User: The target is a Uma2 family endonuclease from Cyanophyceae.
Target sequence: MVQALSQPYMSLQEFLTWLPETGRYELHDGIVVEMQPTGAHVREASPQEKQVVGLLNRKLNVLIDQENLNYFIPNTVLVQPLGFESSYKPDVLLVDSAALAQEPLWKRESVITLASSVKLLVEVVSTNWPDDYARKFEDYEAMGVPEYWIVDYLGLGGRRYIGNPKQPTITVCRWVDGVYETRLFRQGDTLVSPGFASLRLTTDQIFAAGQ
Starting nanobody, numbered sequentially: QVQLVESGGGLVQAGGSLRLSCAASGRAFSKYAMGWFRQAQGKEREFVATITSSGDSTYYTNSVKGRFTISRDDATNTVYLQMNSLKPEDTAIYYCAAARSFVDTVETDEDEYHYWGQGTQVTVSS

Structure prediction before any mutation:
């Protein structure tokens, strides 16, 4: 199966109606993208990628409990910026439970459309790294998602994103007055989350989980 | 989600000057590295000049060094290419391009630029 066969432009509503019960799909500017279209490893979440997500889920849930936050981390749900024909499944999404009453698509479709519902969004980088650094980055910025992490545990991003030489990098994006301010973390660093100052997590812990 | 529109192209005699402008729309212009590329008839598009998002560093292809100057004005969301001492071999369609950058480094590879203008023709007569 190839993405070129996913040919018709779709609105968000058409995409939600179209979604199969199996398979993993996103909508990119009206074009359906299959997350695992062919072969081993091409867009597939590797075991290493799953281990990174598992660590992040564990650390963030501990933080939620310790600080008595009214947040939760759902299983993969769709995030769709209102007014765009794109819908994404972030690897980790930290949702404000109190904000869900305002979500127009939550009850029927389990879709997040408002930045106010999202406290943190994490993408773990795979071979489709331009999606995380360019497409999704710009859509989440435009939506106003307050904090976005690009977890590039393999150092796949382009040099203008992660520097030269390339190395494993975690980029933390903070939304400030309509624009993401970015901070890069590399081997030996302690991760700093602007929204979660008590988080105790090092880049080396994350990178080790991806081994 | 950046739209780029070039202007300032035209016909000029060898030795003359032109100033190209590229007006950017969209958010966060100050976070983008900006570049100029050109494509002569029947040739591959080639790198001309780039300026970092901070504006602190510029880089030029060898054939234009000393003759062309790239600059940016973040208050007006505009990047410029001042072209002096023009030669017939500078004849091409000139494209403005933008790339979001997290580190302050130059990039000359066109595949790293994700947003492009429509191009403006520069013709240098002998």
């Amino acid at each position: 199966m190839v993405q070129a066969l996913s040919q018709p432009y779709m609105s968000l509503q058409e995409f939600l109606t179209w979604l199969p019960e199996t398979g993993r799909y996103e909508l990119h500017d009206g074009i359906v993208v299959e997350m695992q279209p062919t072969g081993a490893h091409v867009r597939e979440a590797s075991p290493q990628e799953k281990q990174v997500v598992g660590l992040l889920n564990r650390k963030l849930n501990v933080l939620i409990d310790q600080e008595n936050l009214n947040y939760f981390i759902p299983n993969t749900v769709l995030v769709q910026p209102l007014g765009f024909e794109s819908s994404y499944k972030p690897d980790v999404l930290l949702v404000d439970s109190a904000a869900l009453a305002q979500e127009p698509l939550w009850k029927r479709e389990s879709v997040i459309t408002l930045a106010s519902s999202v406290k943190l969004l994490v993408e773990v980088v795979s071979t489709n790294w331009p999606d995380d650094y360019a497409r999704k980055f710009e859509d989440y910025e435009a939506m106003g998602v307050p904090e976005y992490w690009i977890v590039d545990y393999l150092g796949l991003g382009g040099r203008r994103y992660i520097g030269n030489p390339k190395q494993p990098t975690i980029t933390v994006c903070r939304w400030v007055d309509g624009v993401y301010e970015t901070r890069l973390f590399r081997q030996g660093d302690t991760l700093v989350s602007p929204g979660f100052a008590s988080l105790r997590l090092t880049t080396d812990q994350i990178f080790a989980a991806g081994q | 989600q950046v739209q780029l529109v070039e202007s300032g192209g035209g016909l000029v005699q060898a030795g003359g000057s032109l100033r190209l402008s590229c007006a950017a729309s969209g958010r966060a212009f100050s976070k983008y590295a900006m570049g100029w590329f050109r494509q002569a008839q029947g040739k591959e598009r080639e790198f001309v000049a780039t300026i970092t998002s901070s504006g602190d560093s510029t880089y030029y292809t060898n054939s234009v060094k000393g003759r062309f100057t790239i600059s940016r004005d973040d208050a007006t969301n505009t990047v410029y290419l001042q072209m002096n001492s023009l030669k017939p071999e500078d004849t091409a369609i000139y494209y403005c391009a933008a790339a979001r950058s997290f580190v302050d480094t130059v990039e000359t590879d066109e595949d790293e630029y994700h947003y492009w203008g429509q191009g403006t023709q520069v013709t240098v007569s002998s």

Model: All structures and effects here are predicted, and none rests on a binding measurement.

User: I'm worried Phe102Val might wreck binding. Should I be?

Model: Yes, binding is predicted to worsen. The binder's Phe102, in CDR3, packs against target Tyr133, Phe137, Ile150, Tyr161, Thr171 and Thr182. Valine keeps the backbone hydrogen bond with target Arg160 but packs only against Tyr161, so it seems too small for this pocket. Binder Arg100 and His114 gain bonds to Tyr161, while contacts with target Val179 and Tyr180 are lost.

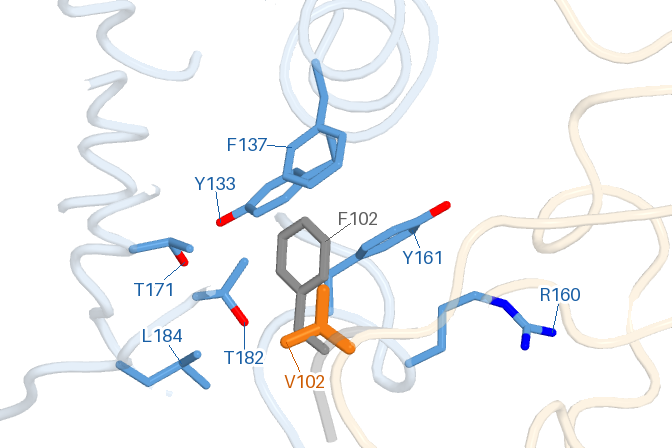
Phe102Val near target Tyr133, Phe137 and Tyr161, with the old side chain gray, the new one orange and target residues blue. Dashes in these pictures mark polar contacts in a single prediction; the text counts only contacts that most of the models share.

User: Tell me what Arg100Leu does to affinity for the target.

Model: It sharply lowers predicted affinity. In CDR3, Arg100 forms a salt bridge with target Glu141, lies against Phe137 and hydrogen-bonds to Arg160 and the Tyr180 backbone. Leucine offers neither charge nor side-chain hydrogen bonds, which may be why no reliable complex emerges.

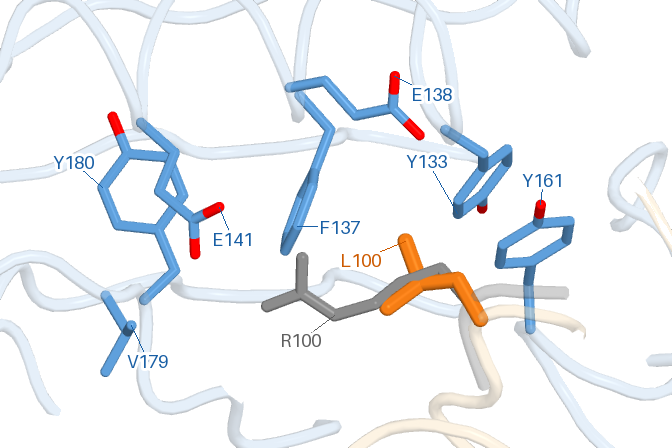
Arg100Leu with target Phe137, Glu141 and Tyr180.

User: Is it correct to say that the Arg100Glu mutant outperforms the best design so far?

Model: No, it is predicted to bind far worse, and its placement is uncertain. Glutamate would put a negative charge near target Glu141. With both replacements faring badly, arginine's positive charge and reach probably matter.

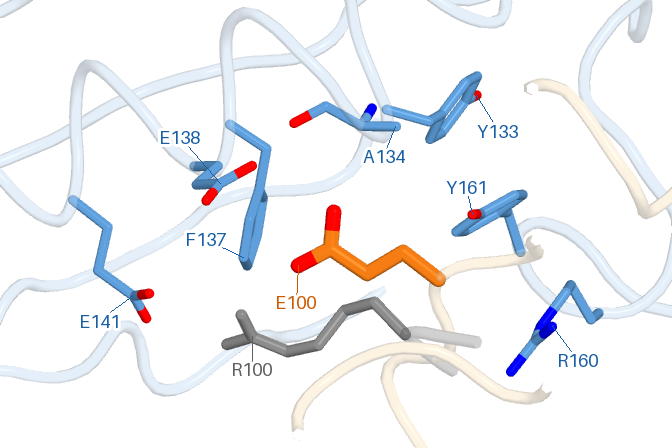
Arg100Glu with target Phe137, Glu138 and Glu141.

User: Is this binder improved by Thr52Ser?

Model: It appears so: predicted binding improves, and this becomes the best design so far. Neither residue at this CDR2 position touches the target consistently. Elsewhere, binder Thr105 and Glu112 now pack against target Arg160, while His114 loses its hydrogen bond to it. Removing the methyl group may act indirectly, through CDR3.

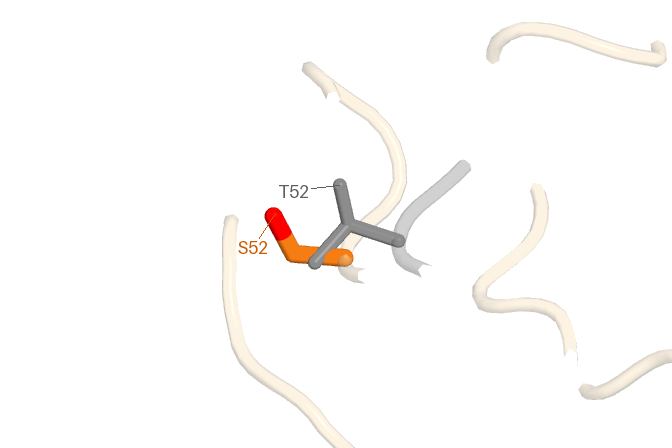
Thr52Ser, with no target residue close enough to draw.

User: Does Phe102Tyr strengthen or weaken the complex?

Model: It weakens the modelled complex. Tyrosine keeps most of the ring's packing and adds a hydrogen bond to the backbone of target Tyr133, but loses Thr182. Binder Glu112 also stops packing against target Arg160. The pocket seems to fit phenylalanine closely, with little room for a hydroxyl.

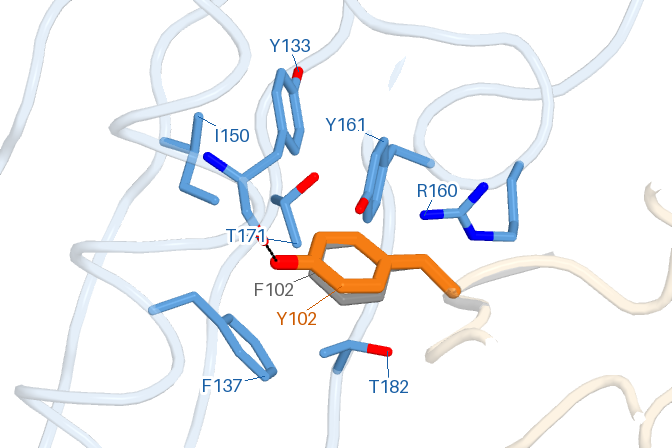
Phe102Tyr among target Tyr133, Phe137, Tyr161 and Thr182.

User: Does Val103Tyr favour binding or disfavour it?

Model: It strongly disfavours predicted binding. Val103, in CDR3, rests against target Arg160 and Gly163 and shares a backbone hydrogen bond with Arg160. The mutant has no dependable binding mode, perhaps because a large ring cannot sit so close to the target's main chain.

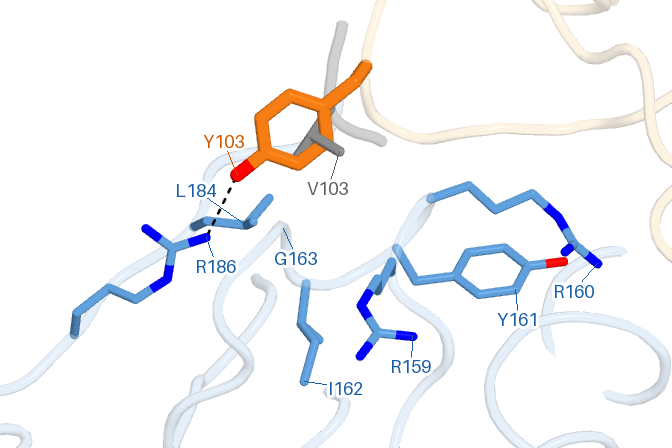
Val103Tyr beside target Arg160 and Gly163.

User: Should I worry that Ser101Arg might wreck binding?

Model: Yes, binding is predicted to be much worse. The small CDR3 residue Ser101 touches target Arg160 and hydrogen-bonds to its backbone. Arginine would bring bulk and a like charge to that spot, and the mutant cannot be placed with confidence.

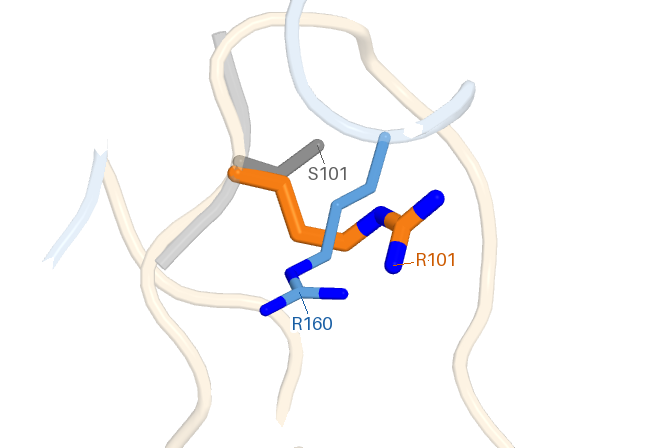
Ser101Arg beside target Arg160.

User: What does Ser53Arg do to affinity?

Model: It raises predicted affinity, so it joins Thr52Ser in the best design so far. This CDR2 position has no lasting target contact before or after, and binder Ser101 loses its hydrogen bond to the backbone of target Arg160. The contacts don't explain the gain.

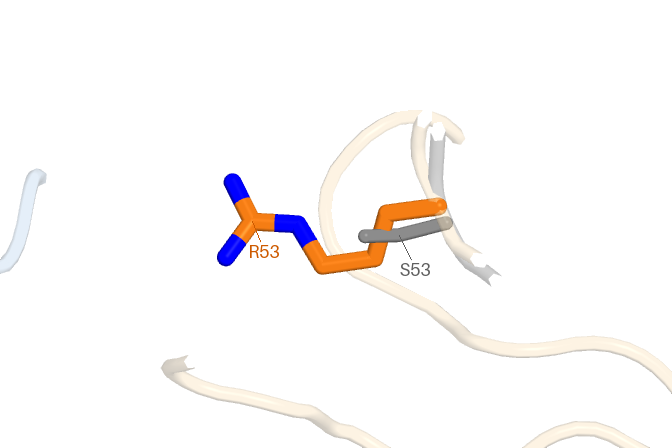
Ser53Arg, with no target residue within drawing range.

User: With both CDR2 substitutions in place, does the Phe102Val mutant outperform the best design so far?

Model: No, its predicted binding falls far short. Valine keeps the backbone bond with target Arg160 and touches Tyr161 and Leu184, but gives up the rest of the pocket. Binder Arg27 also loses its packing against target Val179. In both backgrounds, the aromatic ring appears hard to replace.

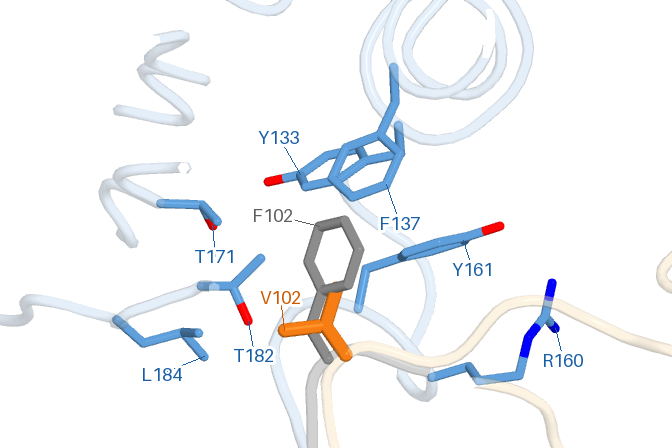
Phe102Val with target Phe137, Tyr161 and Leu184.

User: Does Glu112Gln improve the binder?

Model: It appears not; predicted binding is about the same, so Glu112 stays. This CDR3 glutamate forms a salt bridge with target Arg160. Glutamine substitutes a hydrogen bond and keeps the packing and backbone bond, suggesting that the charge is dispensable.

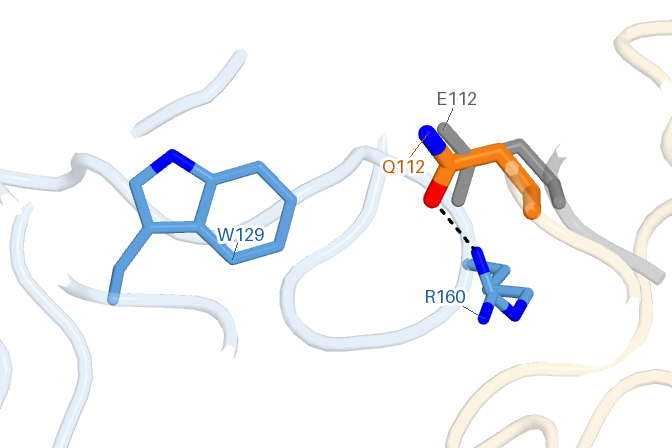
Glu112Gln with target Trp129 and Arg160.

User: Is the complex stronger or weaker with Ser101Asn?

Model: Weaker, in the prediction. Asparagine packs against target Arg160 as serine does and adds a hydrogen bond to it, but binder Thr105 loses contact with that arginine. The larger side chain may disturb how the loop fits around it.

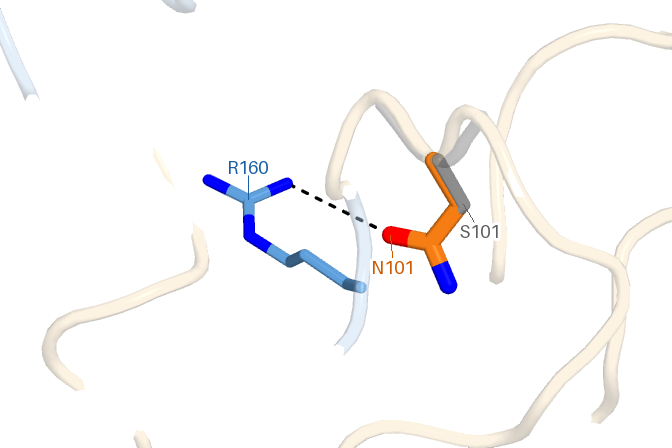
Ser101Asn beside target Arg160.

User: Does Thr105Val favour or disfavour binding?

Model: Neither, by the predictions, and Thr105 stays. Both similarly shaped side chains lie against target Arg160 from this CDR3 position, so the hydroxyl seems to add little.

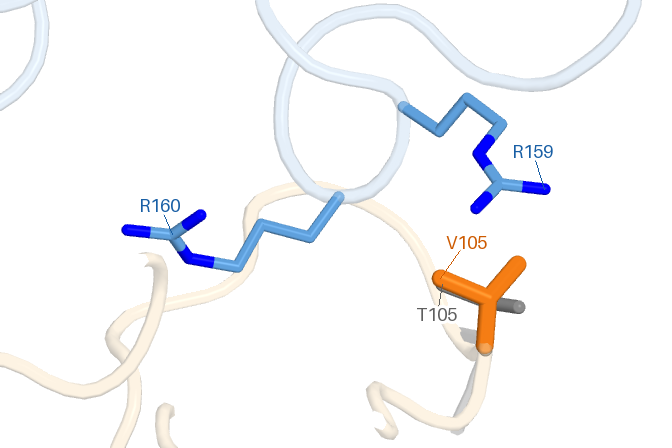
Thr105Val near target Arg159 and Arg160.

User: I'm worried about what Tyr115Asn might do to binding. Should I be?

Model: No, it seems to leave predicted binding about where it is, and is not carried forward. Tyr115, at the end of CDR3, packs against and hydrogen-bonds to target Glu138. Asparagine makes no persistent contact, so that interaction probably contributes little.

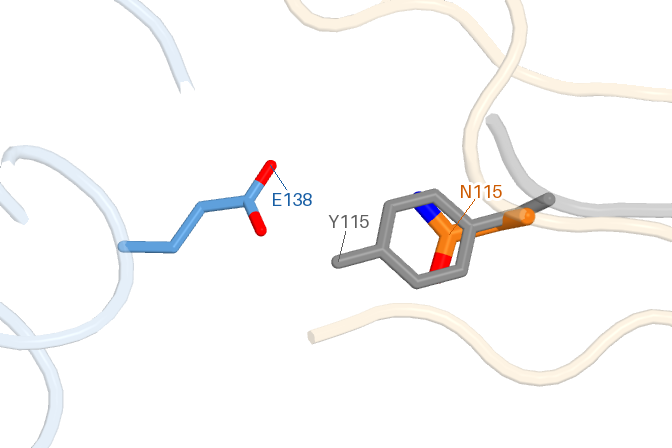
Tyr115Asn near target Glu138.

User: Tell me how Ser101Gly affects affinity.

Model: It lowers predicted affinity. Serine packs against target Arg160, whereas glycine only grazes Arg160 and Tyr161 and may loosen the loop. Since arginine and asparagine also do worse, this position seems to need a side chain, but a small one.

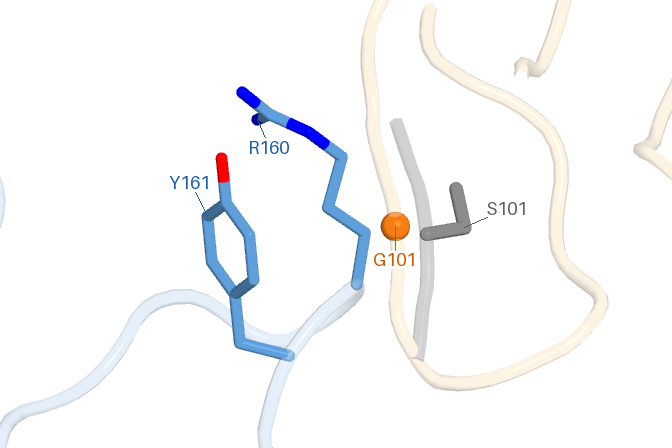
Ser101Gly with target Arg160 and Tyr161.

User: Is it correct to say that Tyr115His beats the best design so far?

Model: No, predicted binding is on par, so Tyr115 remains. Histidine keeps the hydrogen bond to target Glu138 without the packing. Like asparagine, it points to a tolerant position.

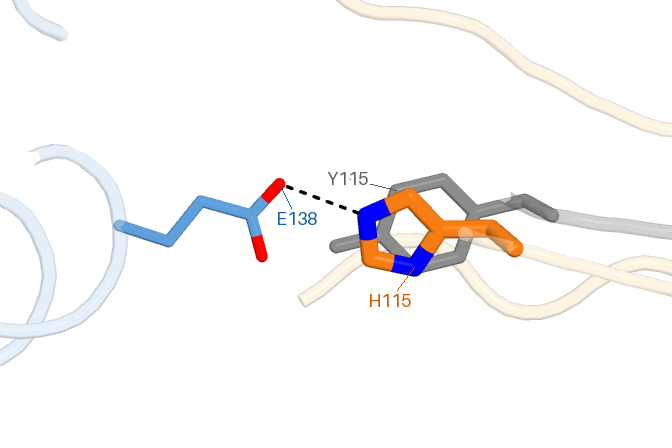
Tyr115His near target Glu138.

User: Is the binder improved by Val103Ser?

Model: It appears not; predicted binding is far worse. Serine keeps the backbone bond and adds hydrogen bonds to the main chain of target Arg159 and Arg160, but loses valine's packing on Arg160 and Gly163. Binder Thr105 likewise trades packing for a hydrogen bond, while Ser101 and His114 gain contacts. Taken with the tyrosine result, this suggests that a compact nonpolar fit matters more here than extra hydrogen bonds.

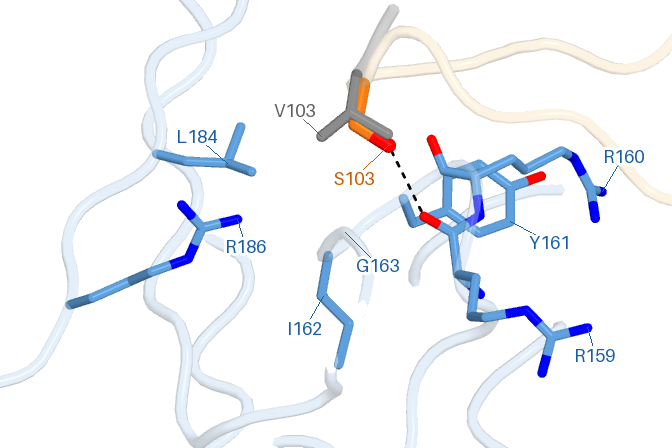
Val103Ser with target Arg159, Arg160 and Gly163.

User: Does Glu107Lys strengthen or weaken the complex?

Model: It is predicted to weaken it greatly, leaving no trustworthy bound arrangement. Glu107, in CDR3, only brushes target Arg160, so direct contacts don't account for the size of the loss. Lysine might repel that arginine or alter the loop's shape.

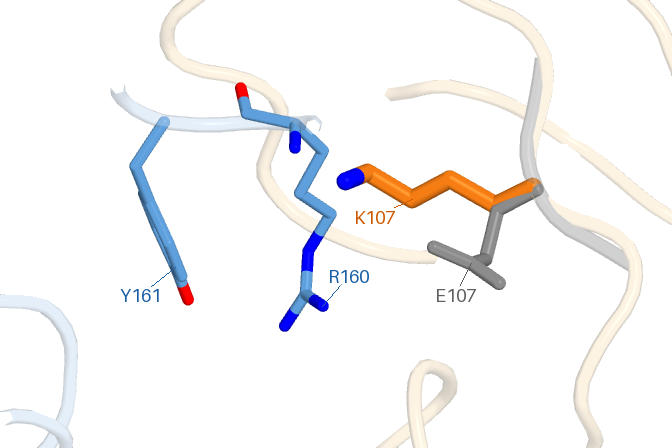
Glu107Lys laid onto the earlier design's pose, near target Arg160 and Tyr161.

User: Does Arg27Asp favour binding or disfavour it?

Model: It disfavours predicted binding. In CDR1, Arg27 hydrogen-bonds to the backbone of target Asp177 and lies along Gly178 and Val179. Aspartate scarcely reaches Val179. It is probably too short, and its charge may be unwelcome near Asp177.

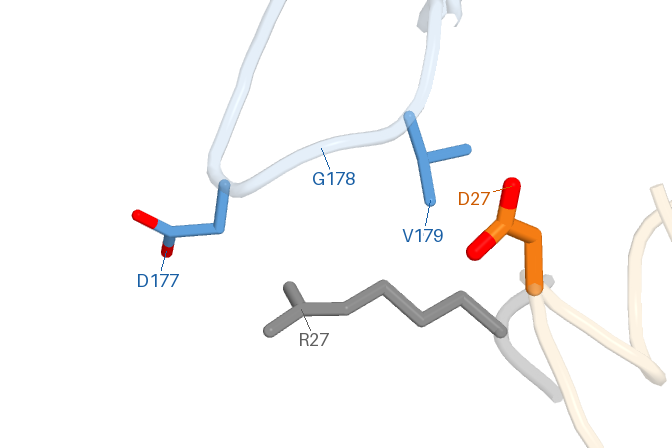
Arg27Asp with target Asp177, Gly178 and Val179.

User: Which design is best overall, and what does this target want from a binder?

Model: The best carries Thr52Ser and Ser53Arg. It has a confidently modelled interface and is predicted to bind far better than the starting nanobody.
Final sequence: QVQLVESGGGLVQAGGSLRLSCAASGRAFSKYAMGWFRQAQGKEREFVATISRSGDSTYYTNSVKGRFTISRDDATNTVYLQMNSLKPEDTAIYYCAAARSFVDTVETDEDEYHYWGQGTQVTVSS

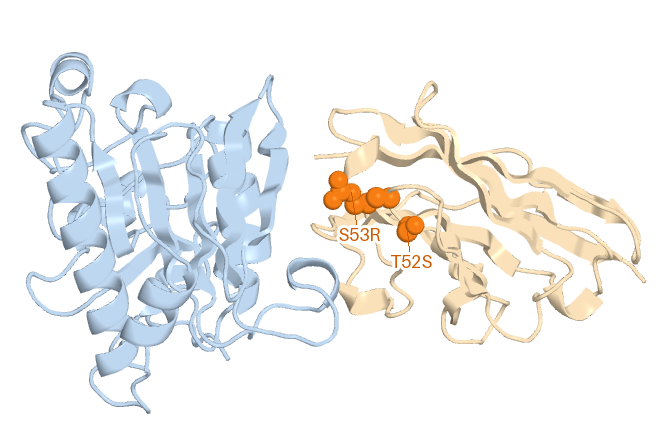
The whole final complex, with the target pale blue, the binder pale orange and side chains that differ from the start as orange spheres.

The predictions favour an interface built on binder positions 100 to 103. They favour arginine at 100 for target Glu141, a small serine at 101 against target Arg160, phenylalanine at 102 in the pocket lined by target Tyr133, Phe137 and Tyr161, and a compact nonpolar valine at 103 against target Arg160 and Gly163.

Around that core, they favour keeping Glu107 and the long Arg27 in the binder. Its Ala28 and Lys31 also touch target Val179, and Lys31 pairs with Glu181, though neither is varied here. Ser52 and Arg53 are preferred without any steady target contact, while binder positions 105, 112 and 115 tolerate the substitutions tried.

The predictions argue against removing the positive charge at 100, shrinking or hydroxylating the ring at 102, making 101 or 103 larger or smaller, and reversing the charge at 27 or 107. Near target Arg160, they favour preserving close packing over adding hydrogen bonds at its expense.